The target is the haem-binding uptake Tiki superfamily ChaN domain-containing protein from Brevundimonas.

Target sequence: MFGSLLALALAQTVCAAPPGVSDLLDRNPRIVVVGETHGTAETPAAFARIVCEAAARGPVTVALELPQPMQPQLDAFLAADSETEARAALDGTWFMNPRIDDGRTSRAMLDMMQVVRRLRVERRDVAIVAFQPGSQRPREFPQSYYELDMGYLLSRAAIDRPQARVFALVGNIHAGKKENANFPGLGLPAAAHLPADETVTLYVAQQGGDAWNCTSDCGVHPVPARYDAEARGLVLGGYGDGAYDGVLALGPSTASPPVTRQATD

Starting nanobody binder, numbered sequentially along the chain: QVQLVESGGGLVQPGGSLRLSCAASRSISSGSPVGWYRQAPGKERESVASHRSGTPAYYADSVKGRFTISRDNAKNTVYLQMNSLKPEDTAVYYCTTGNLDLLELSWGQGTQVTVSS

The predicted pose of the binder on its target:
């Protein structure tokens, strides 16, 4: 097909990862875990651009904090030829459940998944895996076992496609390499169960703005300005008493509500 | 901003019981952890108990079997039932609620518990 090379070149001009990300990718870490405040527009968008740039360098596995039982629908999503067909593959899943509104089912998350799908359509070697342990558990299941299980599923993602690099997006509490003293009942986070020398964990900075979360009720809530509001890009180096290997500064955030809700809430 | 107000502290004899209450100014999501900390004179603040729906409650070793954390989401209230109290339990007790997305705790003002003959 004589137009194929031209189409690929045009598609690649959209990969504008945040400053400093190319230095991270040059180090070629086996697993990158991005810790987010759920329910923002900027983090899934930046994550998509990081994946886009990583996929130009080699095979990528995208690991998402979604229930394992969704895996067949994620596979169908990724294989779809159009945005509409891909969206329909999610019908009836946990992702489209209107009672799930903790920020993991946002429009921005869906848009990020569509970017990954488009990369596969453009013949990049990408996969999506769900790594949230998904089944019903005993009524009082220890959080530390949940974290261990999540870490196991992330390790499986790396083992199942050993030539691929894993890029995971997950809530901040799961991305740390140390127990958080403020939450002693949670135990060792998922990322702390991964090989430390093969894993880079990133903290998405809180620079003000809004997120969709459940601080009091689920809805739009302010994000604290705890980091330099003018900082942009990735800075490698310990953060959070060594719990993270770097900080990703994306500016003040915008709330991204669940795909099943109106943004006016 | 959730406001947390503790009550139920006071003077009690060793072996006695108290129930602490923590009223929240707005509802707390069942997925948000709630907890109790205490600080004795001259000591660092320590976690006493915490709980998030769907998981077992956490208890410090010094209180296991004697203290029980609970919550009533309809009343926006967190409780700490303290039984078999000891002089070592004397402290200011603080209610907390957590935001796991922001990695932060909200704190009440504290209520004094004194265990003395």
């Amino acid at each position: 097909m004589f137009g194929s090379l031209l189409a690929l070149a045009l598609a690649q001009t959209v990969c504008a990862a945040p400053p400093g990300v190319s230095d991270l990718l040059d180090r070629n870490p086996r697993i990158v875990v991005v810790g987010e405040t759920h329910g923002t527009a900027e983090t899934p968008a930046a994550f998509a651009r990081i994946v886009c740039e990583a996929a130009a360098r080699g095979p990528v596995t995208v690991a998402l904090e979604l229930p394992q039982p969704m895996q067949p629908q994620l596979d169908a999503f990724l294989a779809a030829d159009s945005e509409t067909e891909a969206r329909a593959a999610l019908d009836g899943t946990w992702f489209m459940n209107p009672r799930i509104d903790d920020g993991r089912t946002s429009r921005a998350m869906l848009d990020m998944m569509q970017v990954v799908r488009r990369l596969r359509v453009e013949r990049r070697d990408v996969a999506i895996v769900a790594f949230q342990p998904g089944s019903q558990r005993p009524r009082e299941f220890p959080q530390s076992y949940y974290e261990l299980d999540m870490g196991y599923l992330l390790s499986r993602a790396a083992i199942d496609r050993p030539q691929a690099r894993v890029f995971a997006l997950v809530g901040n509490i799961h991305a740390g390499k140390k127990e958080n003293a403020n939450f002693p009942g949670l135990g060792l986070p998922a990322a702390a169960h991964l090989p430390a020398d093969e894993t880079v964990t990133l903290y998405v900075a809180q620079q003000g703005g809004d997120a969709w979360n459940c601080t009091s009720d689920c809805g739009v809530h302010p994000v604290p300005a705890r980091y330099d509001a003018e900082a942009r890009g990735l800075v490698l180096g310990g953060y959070g008493d060594g719990a993270y290997d770097g900080v990703l500064a994306l500016g003040p955030s915008t709330a991204s509500p669940p795909v099943t809700r109106q943004a006016t809430d | 901003q959730v406001q947390l107000v503790e009550s139920g502290g006071g003077l009690v004899q060793p072996g006695g019981s108290l129930r602490l209450s923590c009223a929240a100014s707005r509802s707390i999501s069942s997925g948000s952890p709630v907890g109790w900390y205490r600080q004795a004179p001259g000591k660092e603040r320590e976690s006493v108990a915490s709980h998030r729906s769907g998981t077992p409650a956490y208890y410090a070793d010094s209180v296991k079997g004697r203290f029980t954390i609970s919550r009533d989401n309809a009343k926006n209230t967190v409780y700490l039932q303290m039984n078999s109290l000891k002089p070592e339990d004397t402290a200011v007790y603080y209610c907390t609620t957590g935001n796991l997305d922001l990695l932060e705790l909200s704190w009440g003002q504290g209520t004094q518990v004194t265990v003395s003959s």

Every structure and binding outcome described here is a computed prediction, not a measurement.

## Candidate 1: Asn99

Q: The starting design is the first reference, and its Asn99, in CDR3, rests against target Thr215. Is serine in place of Asn99 a predicted upgrade for binding?

A: No, it's a predicted downgrade, and no reliable bound structure emerges. Serine is polar too, but may be too short to supply the same contact. Asn99 stays.

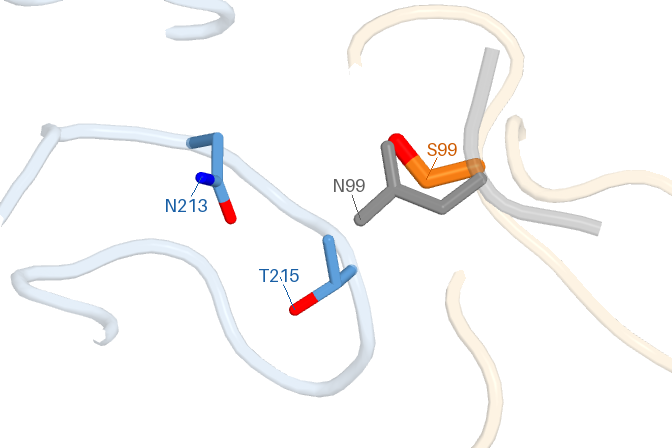
Serine in place of binder Asn99 near target Asn213 and Thr215, with the old side chain gray, the new one orange and target residues blue. Only one of the repeated predictions is pictured each time, with dashes for its possible hydrogen bonds; the discussion ignores those that don't recur across predictions.

## Candidate 2: Leu105

Q: Binder Leu105, in CDR3, lies against target Asn182 and Phe183. With isoleucine in place of Leu105, how well is this binder expected to bind?

A: Probably far less well than before. The model cannot settle on a binding position. Both residues are hydrophobic and equal in size, so shape is the likely issue: isoleucine branches closer to the backbone. Leucine remains.

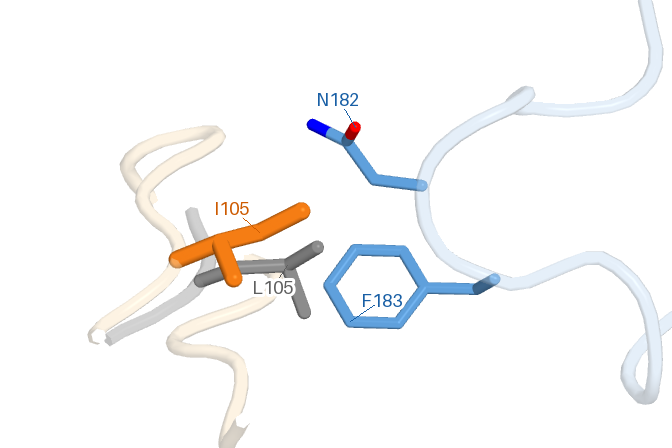
Isoleucine in place of binder Leu105, overlaid on the reference pose beside target Asn182 and Phe183.

## Candidate 3: Arg26

Q: In CDR1, binder Arg26 touches target Ser216. Does glutamate in place of Arg26 strengthen, weaken or preserve predicted binding?

A: It weakens it greatly, by this estimate, leaving no dependable model of the complex. The replacement shortens the side chain and reverses its charge, which may be unwelcome with target Asp217 next along the chain. The reference keeps arginine.

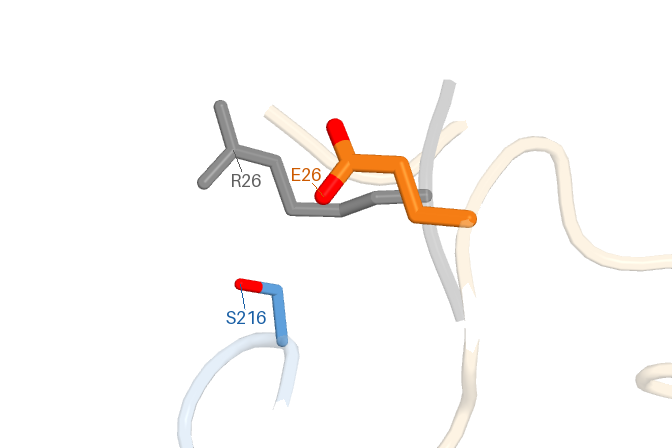
Glutamate in place of binder Arg26, next to target Ser216.

## Candidate 4: Leu102

Q: Binder Leu102, in CDR3, sits against target Gln206 and Pro224, while its backbone hydrogen-bonds to target Gln206 and Arg226. What does proline in place of Leu102 do to predicted binding strength?

A: Predicted strength falls sharply, and the binder's placement becomes uncertain. Proline has no backbone NH to donate and restricts how the loop bends, so it may disrupt the hydrogen bonding as well as giving up leucine's reach. It is not kept.

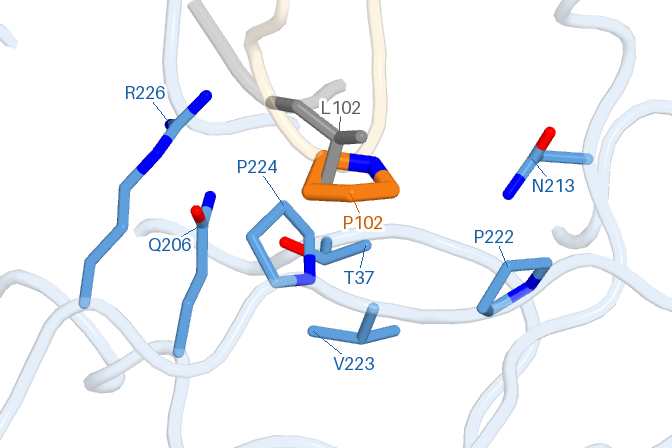
Proline in place of binder Leu102, overlaid on the reference pose near target Gln206, Pro224 and Arg226.

## Candidate 5: Asp101

Q: Binder Asp101, also in CDR3, nestles against target Thr37 and His38, and its backbone hydrogen-bonds to target Thr37 and Asn172. Is proline in place of Asp101 likely to make the binder stickier?

A: No, it is predicted to be far less sticky, with no convincing bound arrangement. Proline removes both a charged side chain and a backbone hydrogen-bond donor, and either loss could matter at this polar site. Asp101 stays.

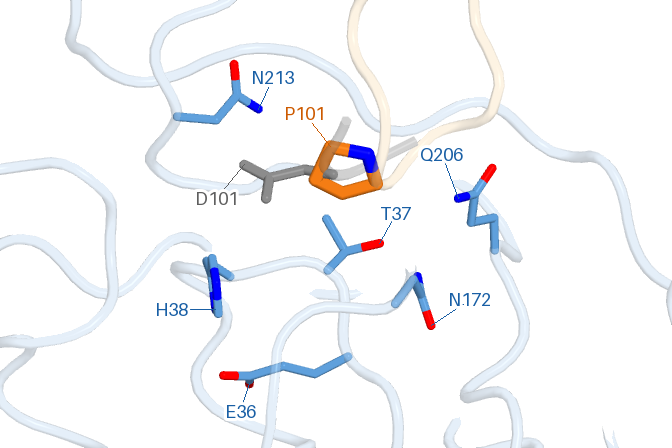
Proline in place of binder Asp101, overlaid on the reference pose near target Thr37, His38 and Asn172.

## Candidate 6: Arg52

Q: In CDR2, binder Arg52 makes a hydrogen bond to target Gln143. Is phenylalanine in place of Arg52 a predicted upgrade over the reference?

A: Yes, it's a predicted upgrade. The ring settles against target Gln143, Phe183, Gly185 and Leu186, and covering this largely nonpolar patch is probably worth more than arginine's hydrogen bond.

Other contacts shift too. Binder Thr55 meets target Pro142, and binder Asp101 and Leu103 gain hydrogen bonds to target His38 and Asn182, respectively. The binder's backbone loses bonds from Gly54, Asp101 and Leu102 to target Phe141, Thr37 and Gln206, in that order. This candidate becomes the reference.

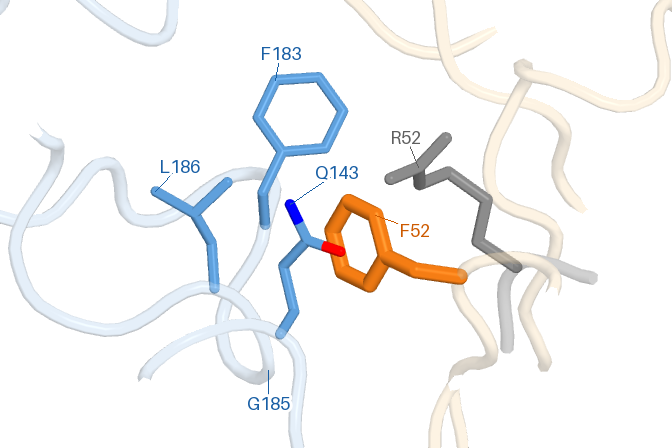
Phenylalanine in place of binder Arg52, among target Gln143, Phe183, Gly185 and Leu186.

## Candidate 7: Gly54

Q: Binder Gly54, in CDR2, now only grazes target Arg139 and Phe141. With asparagine in place of Gly54, how well is this binder expected to bind?

A: Probably about as well as before. Asparagine just brushes target Arg139, so its added side chain seems to find little to do. The reference keeps glycine.

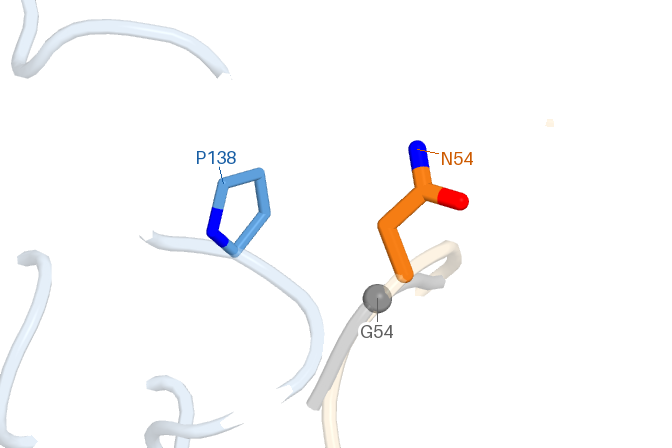
Asparagine in place of binder Gly54, near target Pro138.

## Candidate 8: Pro33

Q: Binder Pro33, in CDR1, leans on target Phe183. Does valine in place of Pro33 strengthen, weaken or preserve predicted binding?

A: It weakens it, by this estimate. Valine still touches target Phe183, and binder Ser50 gains a hydrogen bond to the backbone of target Pro184. However, binder Leu103 loses its backbone bond to target Asn182 and its contact with target Tyr244. Proline's rigidity may help position the neighbouring loops, and it stays.

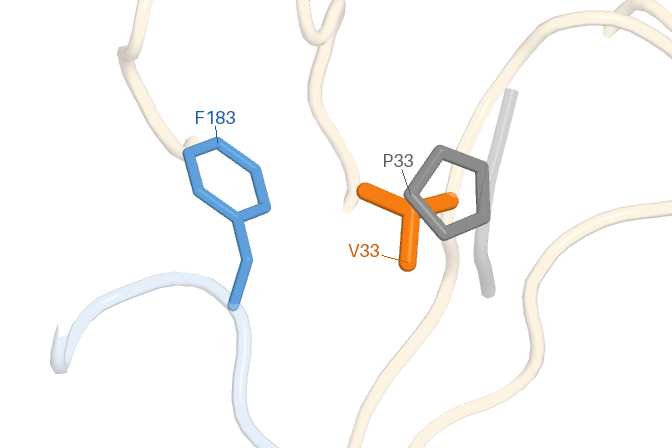
Valine in place of binder Pro33, beside target Phe183.

## Candidate 9: Leu103

Q: Binder Leu103, in CDR3, fits against target Asn172, Ile173 and Tyr244, with a backbone hydrogen bond to target Asn182. How does glutamate in place of Leu103 affect predicted binding strength?

A: Predicted strength drops steeply, and no trustworthy complex is found. Pressing a charge against isoleucine and tyrosine probably strips away its water with little in return. Leucine is retained.

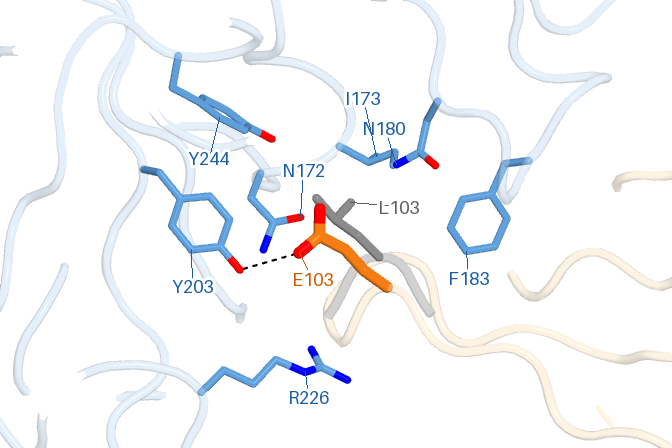
Glutamate in place of binder Leu103, near target Asn172, Ile173, Tyr203 and Tyr244.

## Candidate 10: Pro56

Q: In CDR2, binder Pro56 lies along target Glu140, Phe141 and Pro142. Is alanine in place of Pro56 likely to make the binder stickier?

A: Yes, it is predicted to be stickier. Alanine still touches target Glu140 and now makes backbone-to-backbone hydrogen bonds with target Arg139 and Phe141. Restoring the NH that proline lacks probably helps the two loops pair up. This candidate, carrying Phe52 and Ala56, becomes the reference.

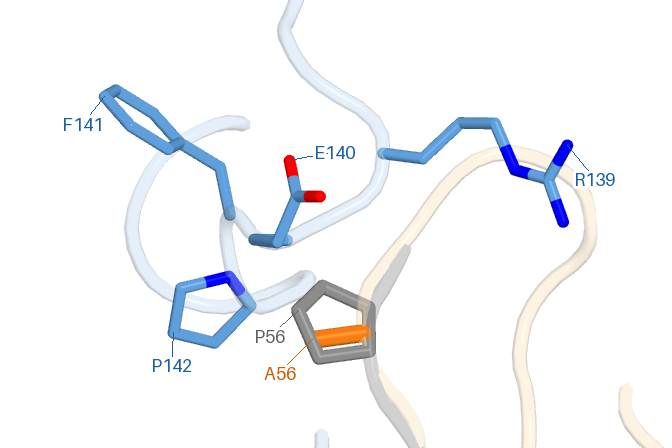
Alanine in place of binder Pro56, alongside target Arg139, Glu140, Phe141 and Pro142.

## Candidate 11: Asp101

Q: Binder Asp101 now touches target Thr37 and His38, hydrogen-bonds to both the side chain and backbone of that histidine, and keeps its backbone bond to target Asn172. Is phenylalanine in place of Asp101 a predicted upgrade?

A: No, it's a large predicted downgrade, and the model offers no firm placement. The ring cannot reproduce aspartate's hydrogen bonds and may be too bulky for the site. The reference is unchanged.

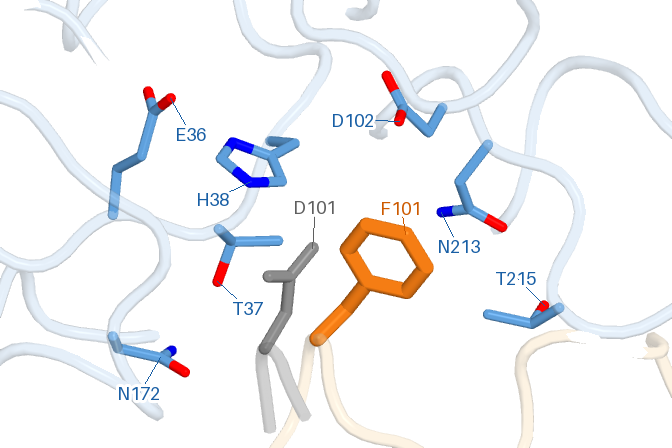
Phenylalanine in place of binder Asp101, near target Glu36, Thr37, His38 and Asn172.

## Candidate 12: Asp101

Q: Binder Asp101 has those same links to target Thr37, His38 and Asn172. With asparagine in place of Asp101, how well is this binder expected to bind?

A: Probably less well than before. Asparagine keeps most of the contacts and adds a backbone bond to target Thr37, but loses the bond to the target His38 side chain. Binder Ser47 reaches target Pro184, while binder Leu100, Leu102 and Leu103 lose links to target Ile173, Gln206 and Tyr244, respectively. Since asparagine is nearly the same shape, the charged carboxylate itself seems to matter. Aspartate stays.

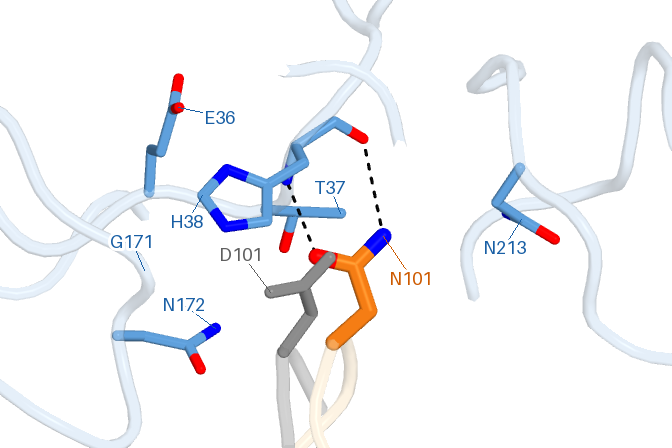
Asparagine in place of binder Asp101, near target Thr37, His38 and Asn172.

## Candidate 13: Leu105

Q: Binder Leu105 still rests on target Asn182 and Phe183. Does phenylalanine in place of Leu105 strengthen, weaken or preserve predicted binding?

A: It weakens it, by this estimate. The ring touches the same two residues, and binder Tyr37, Ser47 and Ser50 gain contact with target Pro184. But binder Leu100 loses its backbone bond to target Ile173 and its contact with target Phe183, and binder Leu102 slips off target Gln206. The larger ring may nudge CDR3 out of position. As with isoleucine, being hydrophobic appears insufficient, and leucine stays.

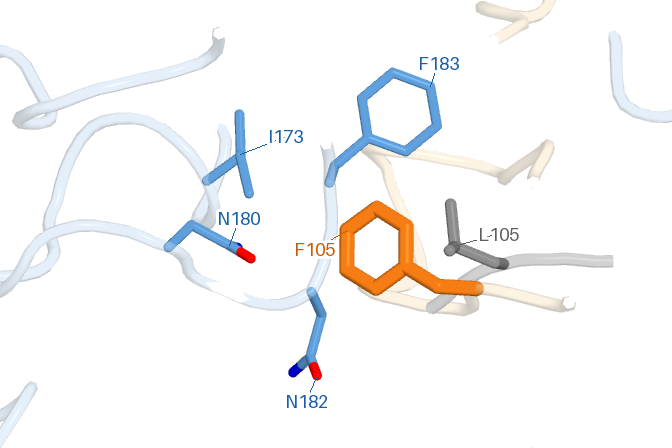
Phenylalanine in place of binder Leu105, near target Ile173, Asn182 and Phe183.

## Candidate 14: Leu100

Q: Binder Leu100, in CDR3, touches target Ile173 and Phe183 and shares a backbone hydrogen bond with that isoleucine. What is the impact of methionine in place of Leu100 on predicted binding strength?

A: Predicted strength increases. Methionine keeps the same contacts, while binder Ser47 gains target Pro184 and binder Leu105 loses target Phe183. These shifts don't clearly explain the gain, though a flexible, unbranched side chain may fit more comfortably. Met100 joins Phe52 and Ala56 in the reference.

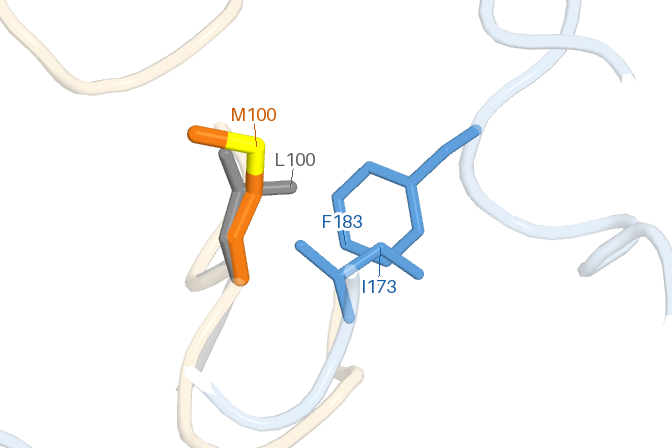
Methionine in place of binder Leu100, beside target Ile173 and Phe183.

## Candidate 15: Asn99

Q: In this reference, binder Asn99 has only glancing contact with target Phe183 and Thr215. Is serine in place of Asn99 likely to make the binder stickier here?

A: No, it is predicted to be less sticky. Serine only skims target Phe183, and binder Asp101 loses its bond to the target His38 side chain. Serine has now fared worse in two settings, suggesting that asparagine helps hold CDR3 in shape. It stays.

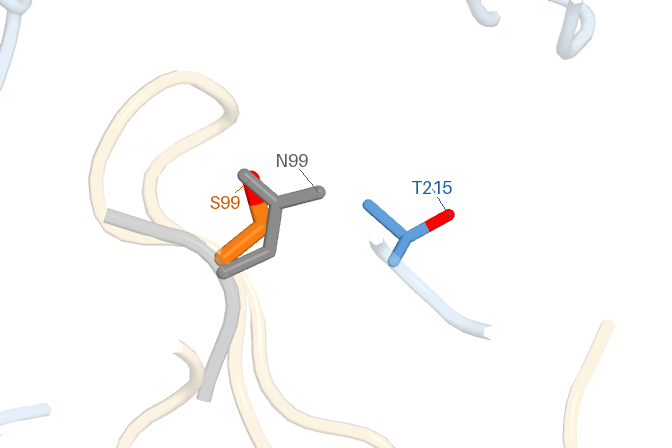
Serine in place of binder Asn99, near target Thr215.

## Candidate 16: Ser30

Q: Binder Ser30, in CDR1, has no lasting contact with the target. Is glycine in place of Ser30 a predicted upgrade?

A: No, it's predicted to be a sideways move. Glycine makes no stable contact either, so the position probably contributes little directly. Serine remains.

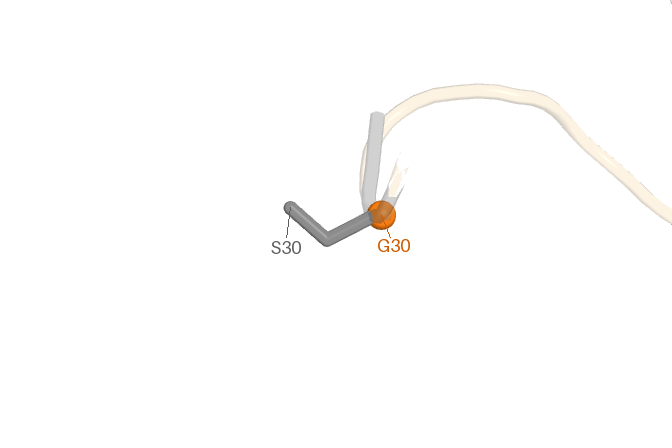
Glycine in place of binder Ser30, with no target residue close enough to draw.

## The resulting design

The best design overall is candidate 14, with phenylalanine in place of Arg52, alanine in place of Pro56 and methionine in place of Leu100. It is predicted to bind far better than the starting design, and its interface is modelled with confidence.

Final sequence: QVQLVESGGGLVQPGGSLRLSCAASRSISSGSPVGWYRQAPGKERESVASHFSGTAAYYADSVKGRFTISRDNAKNTVYLQMNSLKPEDTAVYYCTTGNMDLLELSWGQGTQVTVSS

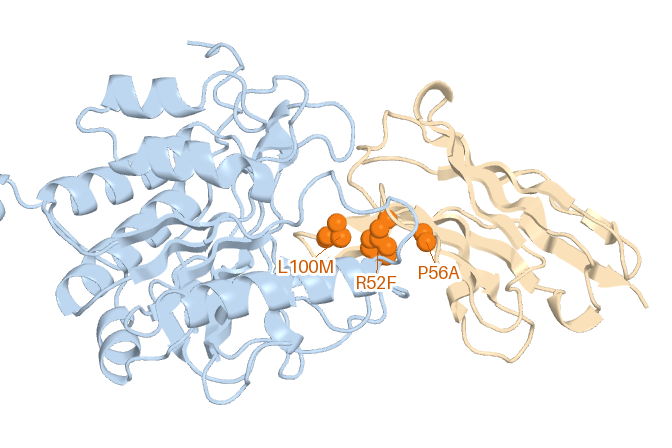
The whole final complex, with the target pale blue, the binder pale orange and the side chains that differ from the start as orange spheres.

## What this target wants

The predictions favor hydrophobic cover around target Ile173, Phe183 and Leu186, supplied by binder Pro33, Phe52, Met100 and Leu103. Shape counts too: at binder position 105, leucine beats both isoleucine and phenylalanine.

At the polar sites, they favor binder Asp101 facing target His38, and an available backbone NH at binder position 56 beside target Arg139 to Phe141. Binder Arg26, Asn99 and Leu102 each outperform the one alternative tried. Binder Glu104 keeps a salt bridge to target Arg226, though no replacement tests its value. Binder positions 30 and 54 tolerate the small changes made there.

On the binder, the predictions argue against proline at 56, 101 or 102, glutamate at 26 or 103, valine at 33, serine at 99, and giving up the carboxylate at 101.